# Nanobody design against an ANR family transcriptional regulator

The target is an ANR family transcriptional regulator from Enterobacterales.

Target sequence: MKSFSVFQQVATTAARFERTGDFVTAARLWRKAFVISVNPANENWCQVRAQHCENVLRRLTGNVMNSIGGVA

Starting nanobody, numbered sequentially along the chain: QVQLVESGGGLVQAGGSLRLSCAASGFTFSSHVMHWYRQAPGKEREWVAAIESGGGSTHYADSVKGRFTISRDNAKNTVYLQMNSLKPEDTAVYYCNVKIMSYDGEVSSYWGQGTQVTVSA

Co-folded model of the target and the binder:
């Protein structure tokens, strides 16, 4: 098939950013995919992936704060 | 401000038809997926149908597939639900719904006031 739905394009791009470690971009794109989804199963999957990316970001931010906090 | 106003509900006998409308304002209607939900007394709200922003893709709950048709008119900022072959179990308040992503990436869900559909045996 020569074209993808907008949902498929956004979700594929989100997954690519997630795989390459850009969790900020991935989370935003998963939330976009959620918004444009036309069925509950895709909505649920996109929310789960967005939450995962946000959880990773919180852990990464916590690691940076722990490193900085050791100076004080 | 986001506003969704449903209309077209009423009393109809089993086997009959109704067409619901949802007039939308306060956001870029043509760029958003629109949904219909329904809630029967004493039951949880259930998803009924969705239509993508361009109107080319539609999706339906199994309970209504083949009987209901969702459509949209982006020039009128309106989404429709054509309900055919109505059954008493279709009796519910019907809501239209949109999810909108803000500039900061947060998603909010918006609902209309609902329109009552009552299907008599």
């Amino acid at each position: 098939m020569k074209s993808f739905s907008v949902f498929q394009q956004v979700a594929t791009t989100a997954a690519r950013f997630e795989r390459t470690g850009d969790f900020v971009t991935a989370a935003r794109l998963w939330r976009k995919a959620f918004v444009i989804s036309v069925n509950p199963a895709n909505e649920n999957w996109c929310q789960v992936r967005a939450q995962h990316c946000e959880n990773v970001l919180r852990r990464l931010t916590g690691n940076v704060m722990n490193s900085i906090g050791g100076v004080a | 401000q986001v506003q969704l106003v449903e209309s077209g509900g009423g009393l109809v006998q089993a086997g009959g038809s109704l067409r619901l409308s949802c007039a939308a304002s306060g956001f870029t209607f043509s760029s958003h997926v629109m949904h219909w939900y329904r809630q029967a007394p004493g039951k949880e709200r259930e998803w009924v149908a969705a239509i993508e922003s361009g109107g080319g893709s539609t999706h339906y709950a199994d309970s209504v597939k083949g009987r209901f048709t969702i459509s949209r008119d982006n020039a009128k900022n309106t989404v429709y639900l054509q309900m055919n072959s109505l059954k008493p179990e279709d009796t519910a308040v019907y809501y239209c719904n949109v999810k909108i992503m803000s500039y900061d990436g947060e998603v909010s869900s918006y609902w209309g006031q609902g329109t009552q559909v009552t299907v008599s045996a």

Every structure here, and every gain, loss or lack of change in binding, is a computed estimate rather than a measurement.

## H35N+G105Y

The starting nanobody is the first working design. Its His35, in CDR1, grazes the target's Ser37 and Glu43, while Gly105, in CDR3, forms a backbone hydrogen bond to the target's Arg31. Modelling places H35N+G105Y far below the working design. The variant has no reliable pose, so its contacts are unknown. Either the shorter polar group at 35 or the bulky ring at 105 could be responsible.

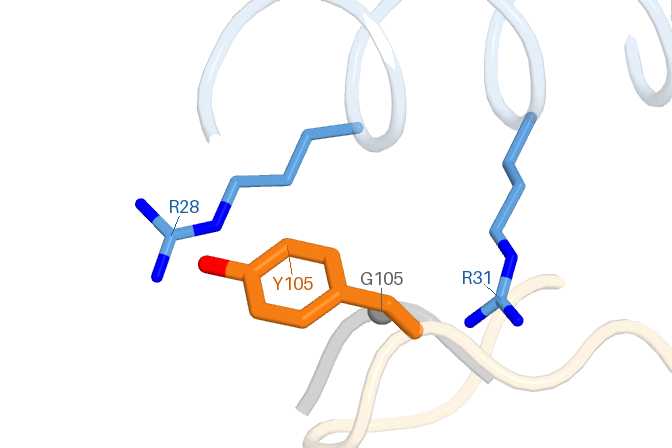
G105Y beside the target's Arg28 and Arg31, with the old side chain gray, the new one orange and target residues blue. Only one of the repeated predictions is pictured each time, with dashes for its possible hydrogen bonds; some don't hold up in repeat predictions, and the text doesn't count them.

## G105M

Here only Gly105 changes, giving a long, flexible side chain to the residue that hydrogen-bonds to the target's Arg31. One would expect G105M to bind more weakly than the working design. No dependable placement emerges. Glycine allows backbone angles and close approaches that other residues resist, and the hydrogen bond may rely on that freedom.

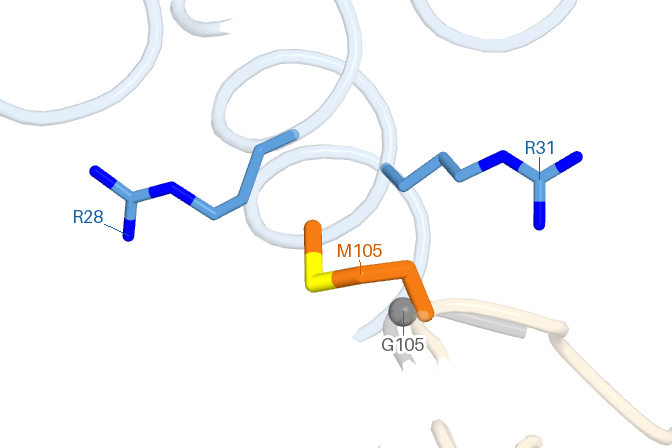
G105M with the target's Arg28 and Arg31.

## V107L

Val107, in CDR3, rests against Phe34 and Val35 on a target helix. Should V107L be adopted, the target is predicted to be held much more weakly. The model cannot settle on a binding mode. Leucine is also hydrophobic but reaches farther, which suggests that this spot has little spare room.

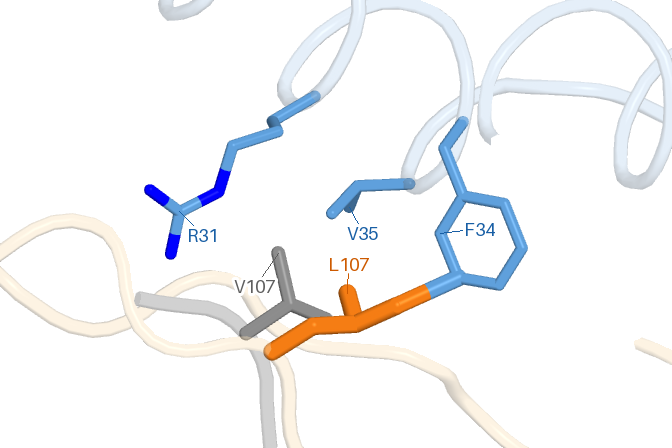
V107L with the target's Arg31, Phe34 and Val35.

## H35Y+A50K

The binder's His35 lies at the edge of the target's Ser37 and Glu43, and Ala50, in CDR2, sits against Val38 in a target loop. The binder bearing H35Y+A50K is predicted to engage the target far less tightly than the working design does. Its pose is uncertain. Both mutations add bulk, and lysine brings a charge to a nonpolar contact, but their effects cannot be separated.

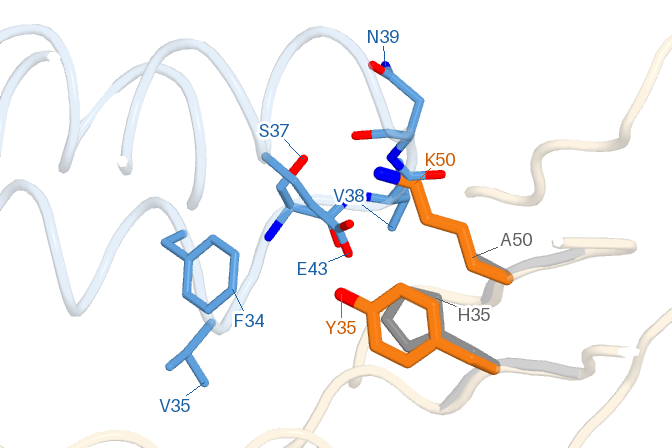
H35Y+A50K laid onto the working design's pose, with the target's Phe34, Val35, Ser37, Val38, Asn39 and Glu43.

## D104I+G105L

In CDR3, Asp104 brushes the target's Arg28, and Gly105 holds the backbone bond to the target's Arg31. The calculation puts D104I+G105L below the working design. It yields no trustworthy complex. Losing glycine may be explanation enough, as with G105M, though removing an acid near an arginine could also contribute.

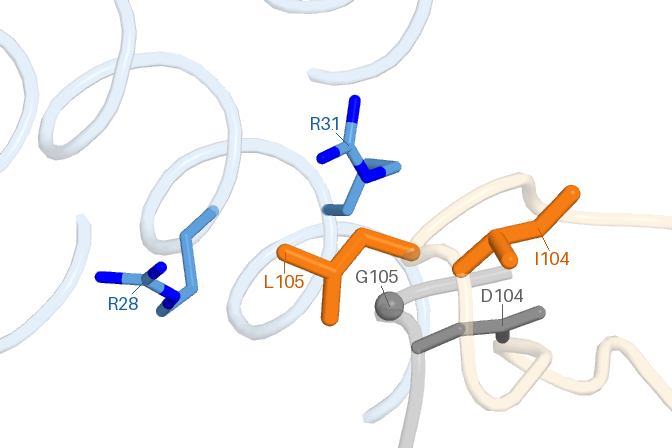
D104I+G105L with the target's Arg28 and Arg31.

## M101Y

Met101, in CDR3, lies against the target's Arg28, Arg31 and Lys32. M101Y would be expected to bind much more weakly than the working design. The variant is not placed with confidence. Methionine can mould itself to the aliphatic stems of these basic residues, and a rigid ring probably fits among them less well.

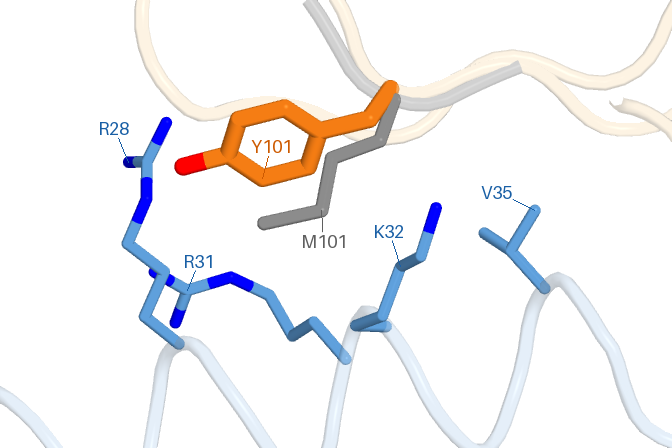
M101Y laid onto the working design's pose, with the target's Arg28, Arg31, Lys32 and Val35.

## G105E

This mutation replaces the binder's Gly105, the backbone partner of the target's Arg31, with an acid. With G105E adopted, the predicted hold on the target is weaker. Again the pose is unresolved. A negative charge ought to suit the nearby arginines, so the likelier problem is that this position accommodates side chains poorly.

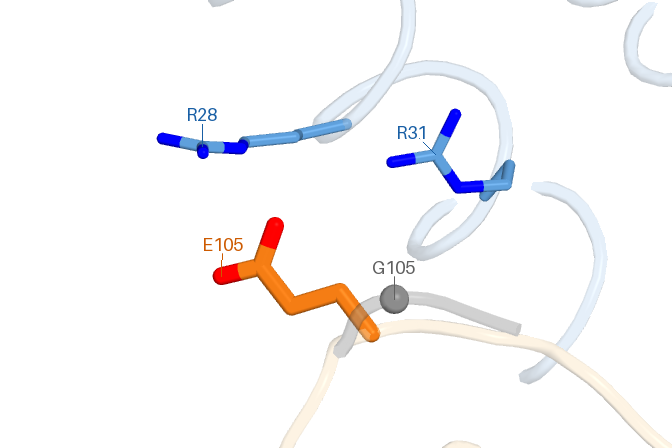
G105E with the target's Arg28 and Arg31.

## S109I

Ser109, in CDR3, makes no lasting contact with the target. The binder bearing S109I is predicted to engage it more tightly than the working design does. Ile109 packs against the target's Phe34. Elsewhere, the binder's His35 gains a hydrogen bond to the target's Glu43, and its Val107 now meets the target's Arg31. Covering more of the aromatic ring with a hydrophobic side chain plausibly drives the gain, and it displaces no existing contact. S109I joins the working design.

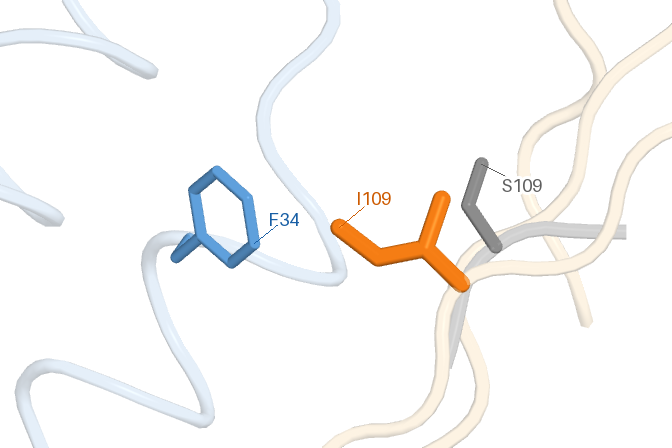
S109I with the target's Phe34.

## M101K

The binder's Met101 still rests on the target's Arg28, Arg31 and Lys32. Modelling ranks M101K far below the working design, which now includes Ile109. No convincing pose is found. Lysine is flexible like methionine, but its positive charge is probably repelled by this basic cluster. Together with M101Y, this suggests a need for both pliability and the absence of positive charge.

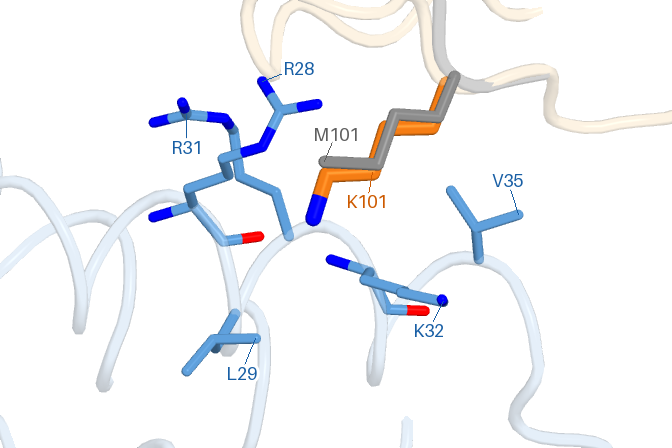
M101K laid onto the working design's pose, with the target's Arg28, Leu29, Arg31, Lys32 and Val35.

## Y103R+G105P

The CDR3 residues Tyr103 and Gly105 form backbone hydrogen bonds to the target's Arg28 and Arg31, respectively. One would expect Y103R+G105P to bind far more weakly than the working design. Its position on the target remains undetermined. Arginine adds positive charge near a basic surface, and proline restricts the backbone, so either could disturb this part of the loop.

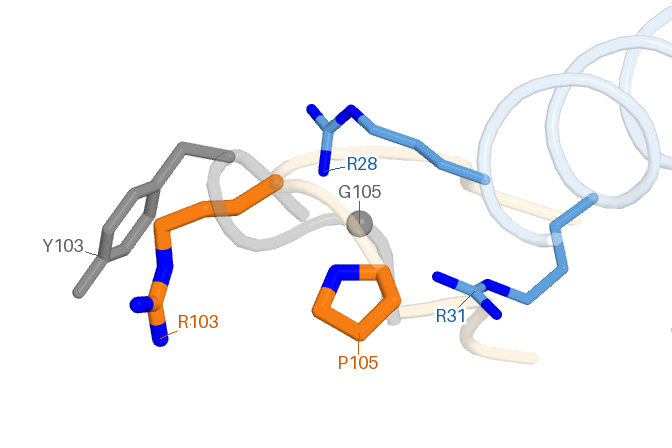
Y103R+G105P laid onto the working design's pose, with the target's Arg28 and Arg31.

## V33W+H59V

Val33, in CDR1, touches the target's Ile36 and Val38, and His59, in CDR2, meets the same Val38. Should V33W+H59V be adopted, a much weaker hold on the target is predicted. There is no reliable complex to inspect. Tryptophan may overfill the space at 33, or valine may fall short at 59; neither is tested alone.

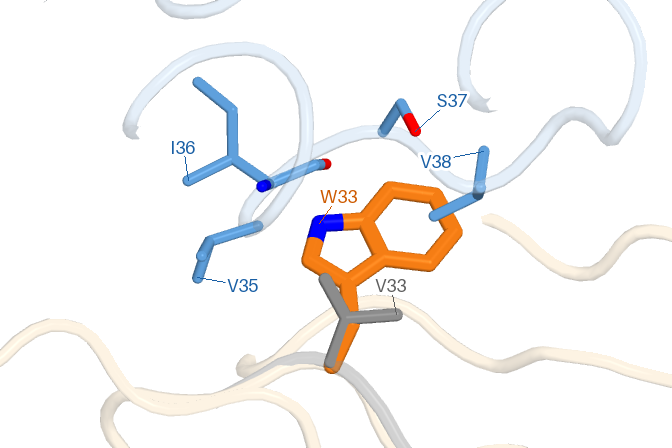
V33W laid onto the working design's pose, with the target's Val35, Ile36, Ser37 and Val38.

## H35Y+K99H

The binder's His35 hydrogen-bonds to the target's Glu43. Lys99, in CDR3, forms a salt bridge with that same acid and lies along the target's Phe34 and Val35. The binder bearing H35Y+K99H is computed to engage far less tightly than the working design. The model offers no firm pose. Histidine is shorter than lysine and mostly uncharged, so it probably cannot keep the salt bridge, while tyrosine at 35 may add crowding.

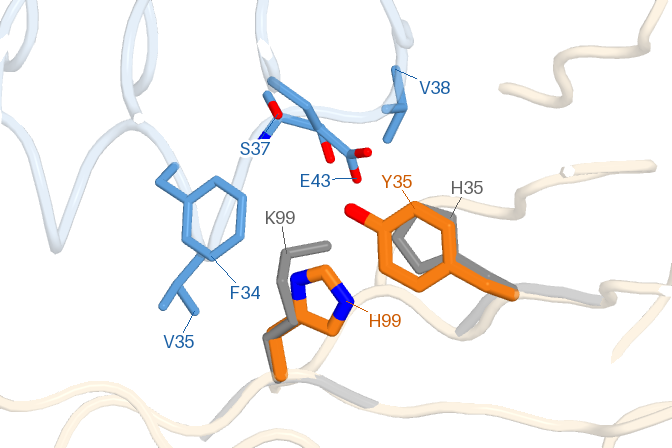
H35Y+K99H laid onto the working design's pose, with the target's Phe34, Val35, Ser37, Val38 and Glu43.

## K99Y+D104Y

These mutations replace the binder's Lys99, which pairs with the target's Glu43 and touches its Phe34 and Val35, and Asp104, which skims the target's Arg28. The prediction places K99Y+D104Y far below the working design. The binding mode is unclear. Loss of the salt bridge is a plausible cause shared with the previous variant, although both carry a second mutation.

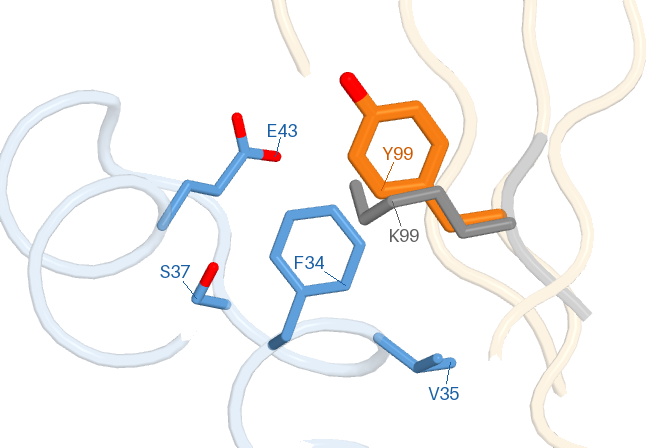
K99Y laid onto the working design's pose, with the target's Phe34, Val35, Ser37 and Glu43.

## S53A+D104E

Ser53, in CDR2, has no persistent target contact, and the binder's Asp104 only just reaches the target's Arg28. One would expect S53A+D104E to bind more tightly than the working design. Ala53 remains clear of the target, while Glu104 forms a backbone hydrogen bond with Arg28. The binder's His35 now packs against the target's Val38. Keeping an acid with longer reach may suit the basic surface, but an indirect effect of Ala53 cannot be excluded. Both mutations are carried forward.

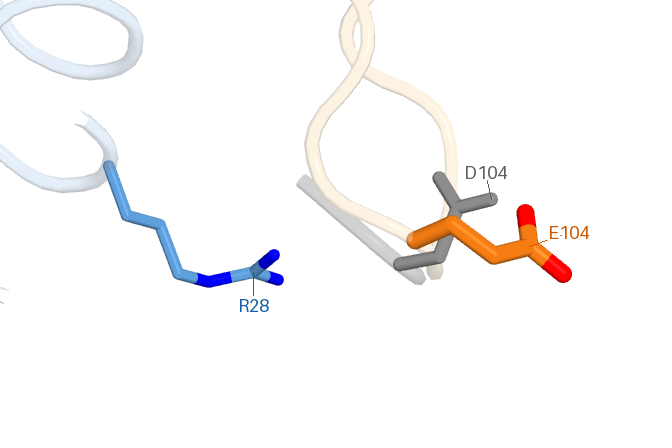
D104E with the target's Arg28.

## H35I+V107A

The binder's His35 now leans on the target's Val38, and its Val107 contacts the target's Arg31, Phe34 and Val35. Should H35I+V107A be adopted, the target is predicted to be held more tightly.

Both new residues touch less: Ile35 only grazes the target's Ser37, Val38 and Glu43, and Ala107 keeps just Phe34. The binder's Tyr103 also loses its bond to the target's Arg28. However, framework Trp47 gains packing on the target's Val38 and a hydrogen bond to its backbone, and the binder's Lys99 bonds to the backbone of the target's Ser37. The pair may let the nanobody settle closer to this loop, consistent with the crowding inferred for V107L. Neither mutation can be credited alone, and both enter the working design.

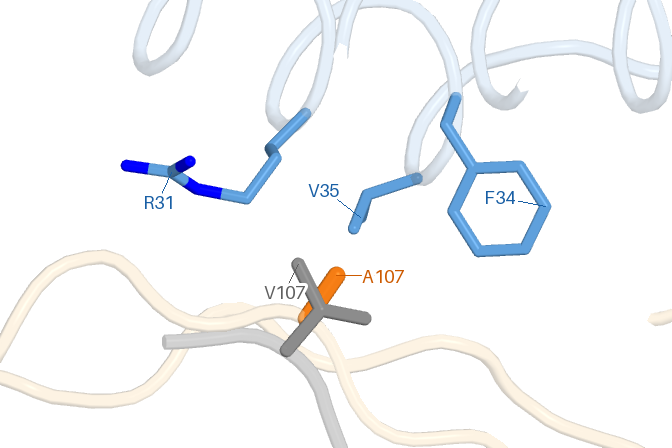
V107A with the target's Arg31, Phe34 and Val35.

## E52S

Glu52, in CDR2, packs against the target's Val38. The binder bearing E52S is predicted to engage much less tightly than the working design. Ser52 scarcely reaches Val38, and the binder's Trp47 loses its hydrogen bond there along with its packing on the target's Val38 and Asn39. A new bond from the binder's Lys99 to the backbone of the target's Phe34 does not make up the difference. Glutamate's aliphatic stem probably helps enclose Val38 and keep the loop against Trp47. Glu52 stays.

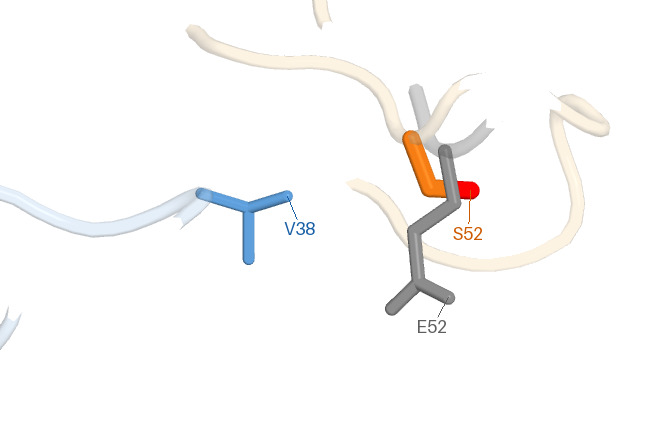
E52S with the target's Val38.

## The resulting design

The best design carries H35I+S53A+D104E+V107A+S109I. It is predicted to bind far better than the starting nanobody, and its interface is modelled with confidence.

Final sequence: QVQLVESGGGLVQAGGSLRLSCAASGFTFSSHVMIWYRQAPGKEREWVAAIEAGGGSTHYADSVKGRFTISRDNAKNTVYLQMNSLKPEDTAVYYCNVKIMSYEGEASIYWGQGTQVTVSA

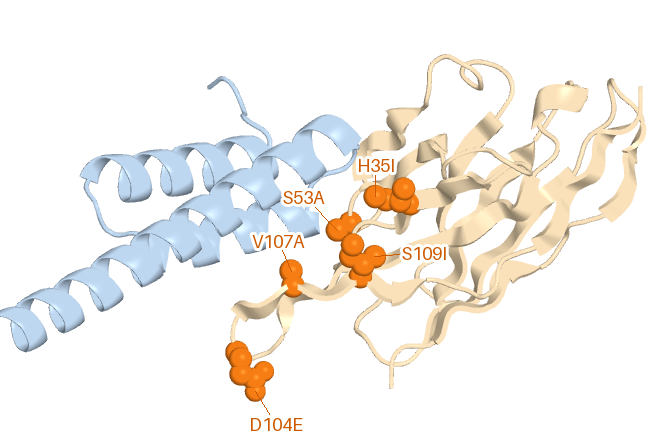
The whole final complex, with the target pale blue, the binder pale orange and side chains that differ from the start shown as orange spheres.

## What this target wants

The predictions favor a close enclosure of the target's Val38 by the binder's Val33, Trp47, Ala50, Glu52 and His59. Trp47 also bonds to the loop backbone and covers the target's Asn39 and Pro40. Keep a long side chain at 52, and be wary of adding bulk at 33, 35 or 50, though that evidence comes from paired mutations.

At the target's Glu43, the models favor a long, positive partner in Lys99, supported by a hydrogen bond from the binder's framework Tyr37. The target's Phe34 is best served by hydrophobic cover, with isoleucine at binder position 109 and a small residue at 107, where leucine is predicted to be costly.

Against the target's Arg28, Arg31 and Lys32, the predictions favor flexible, neutral Met101 and the backbone bond from Gly105. An acid at binder position 104 appears compatible, although its hydrogen bond is not a firm feature of the final model. Avoid positive charge or a rigid ring at 101 and keep glycine at 105, since every variant that replaces it is predicted to bind more weakly.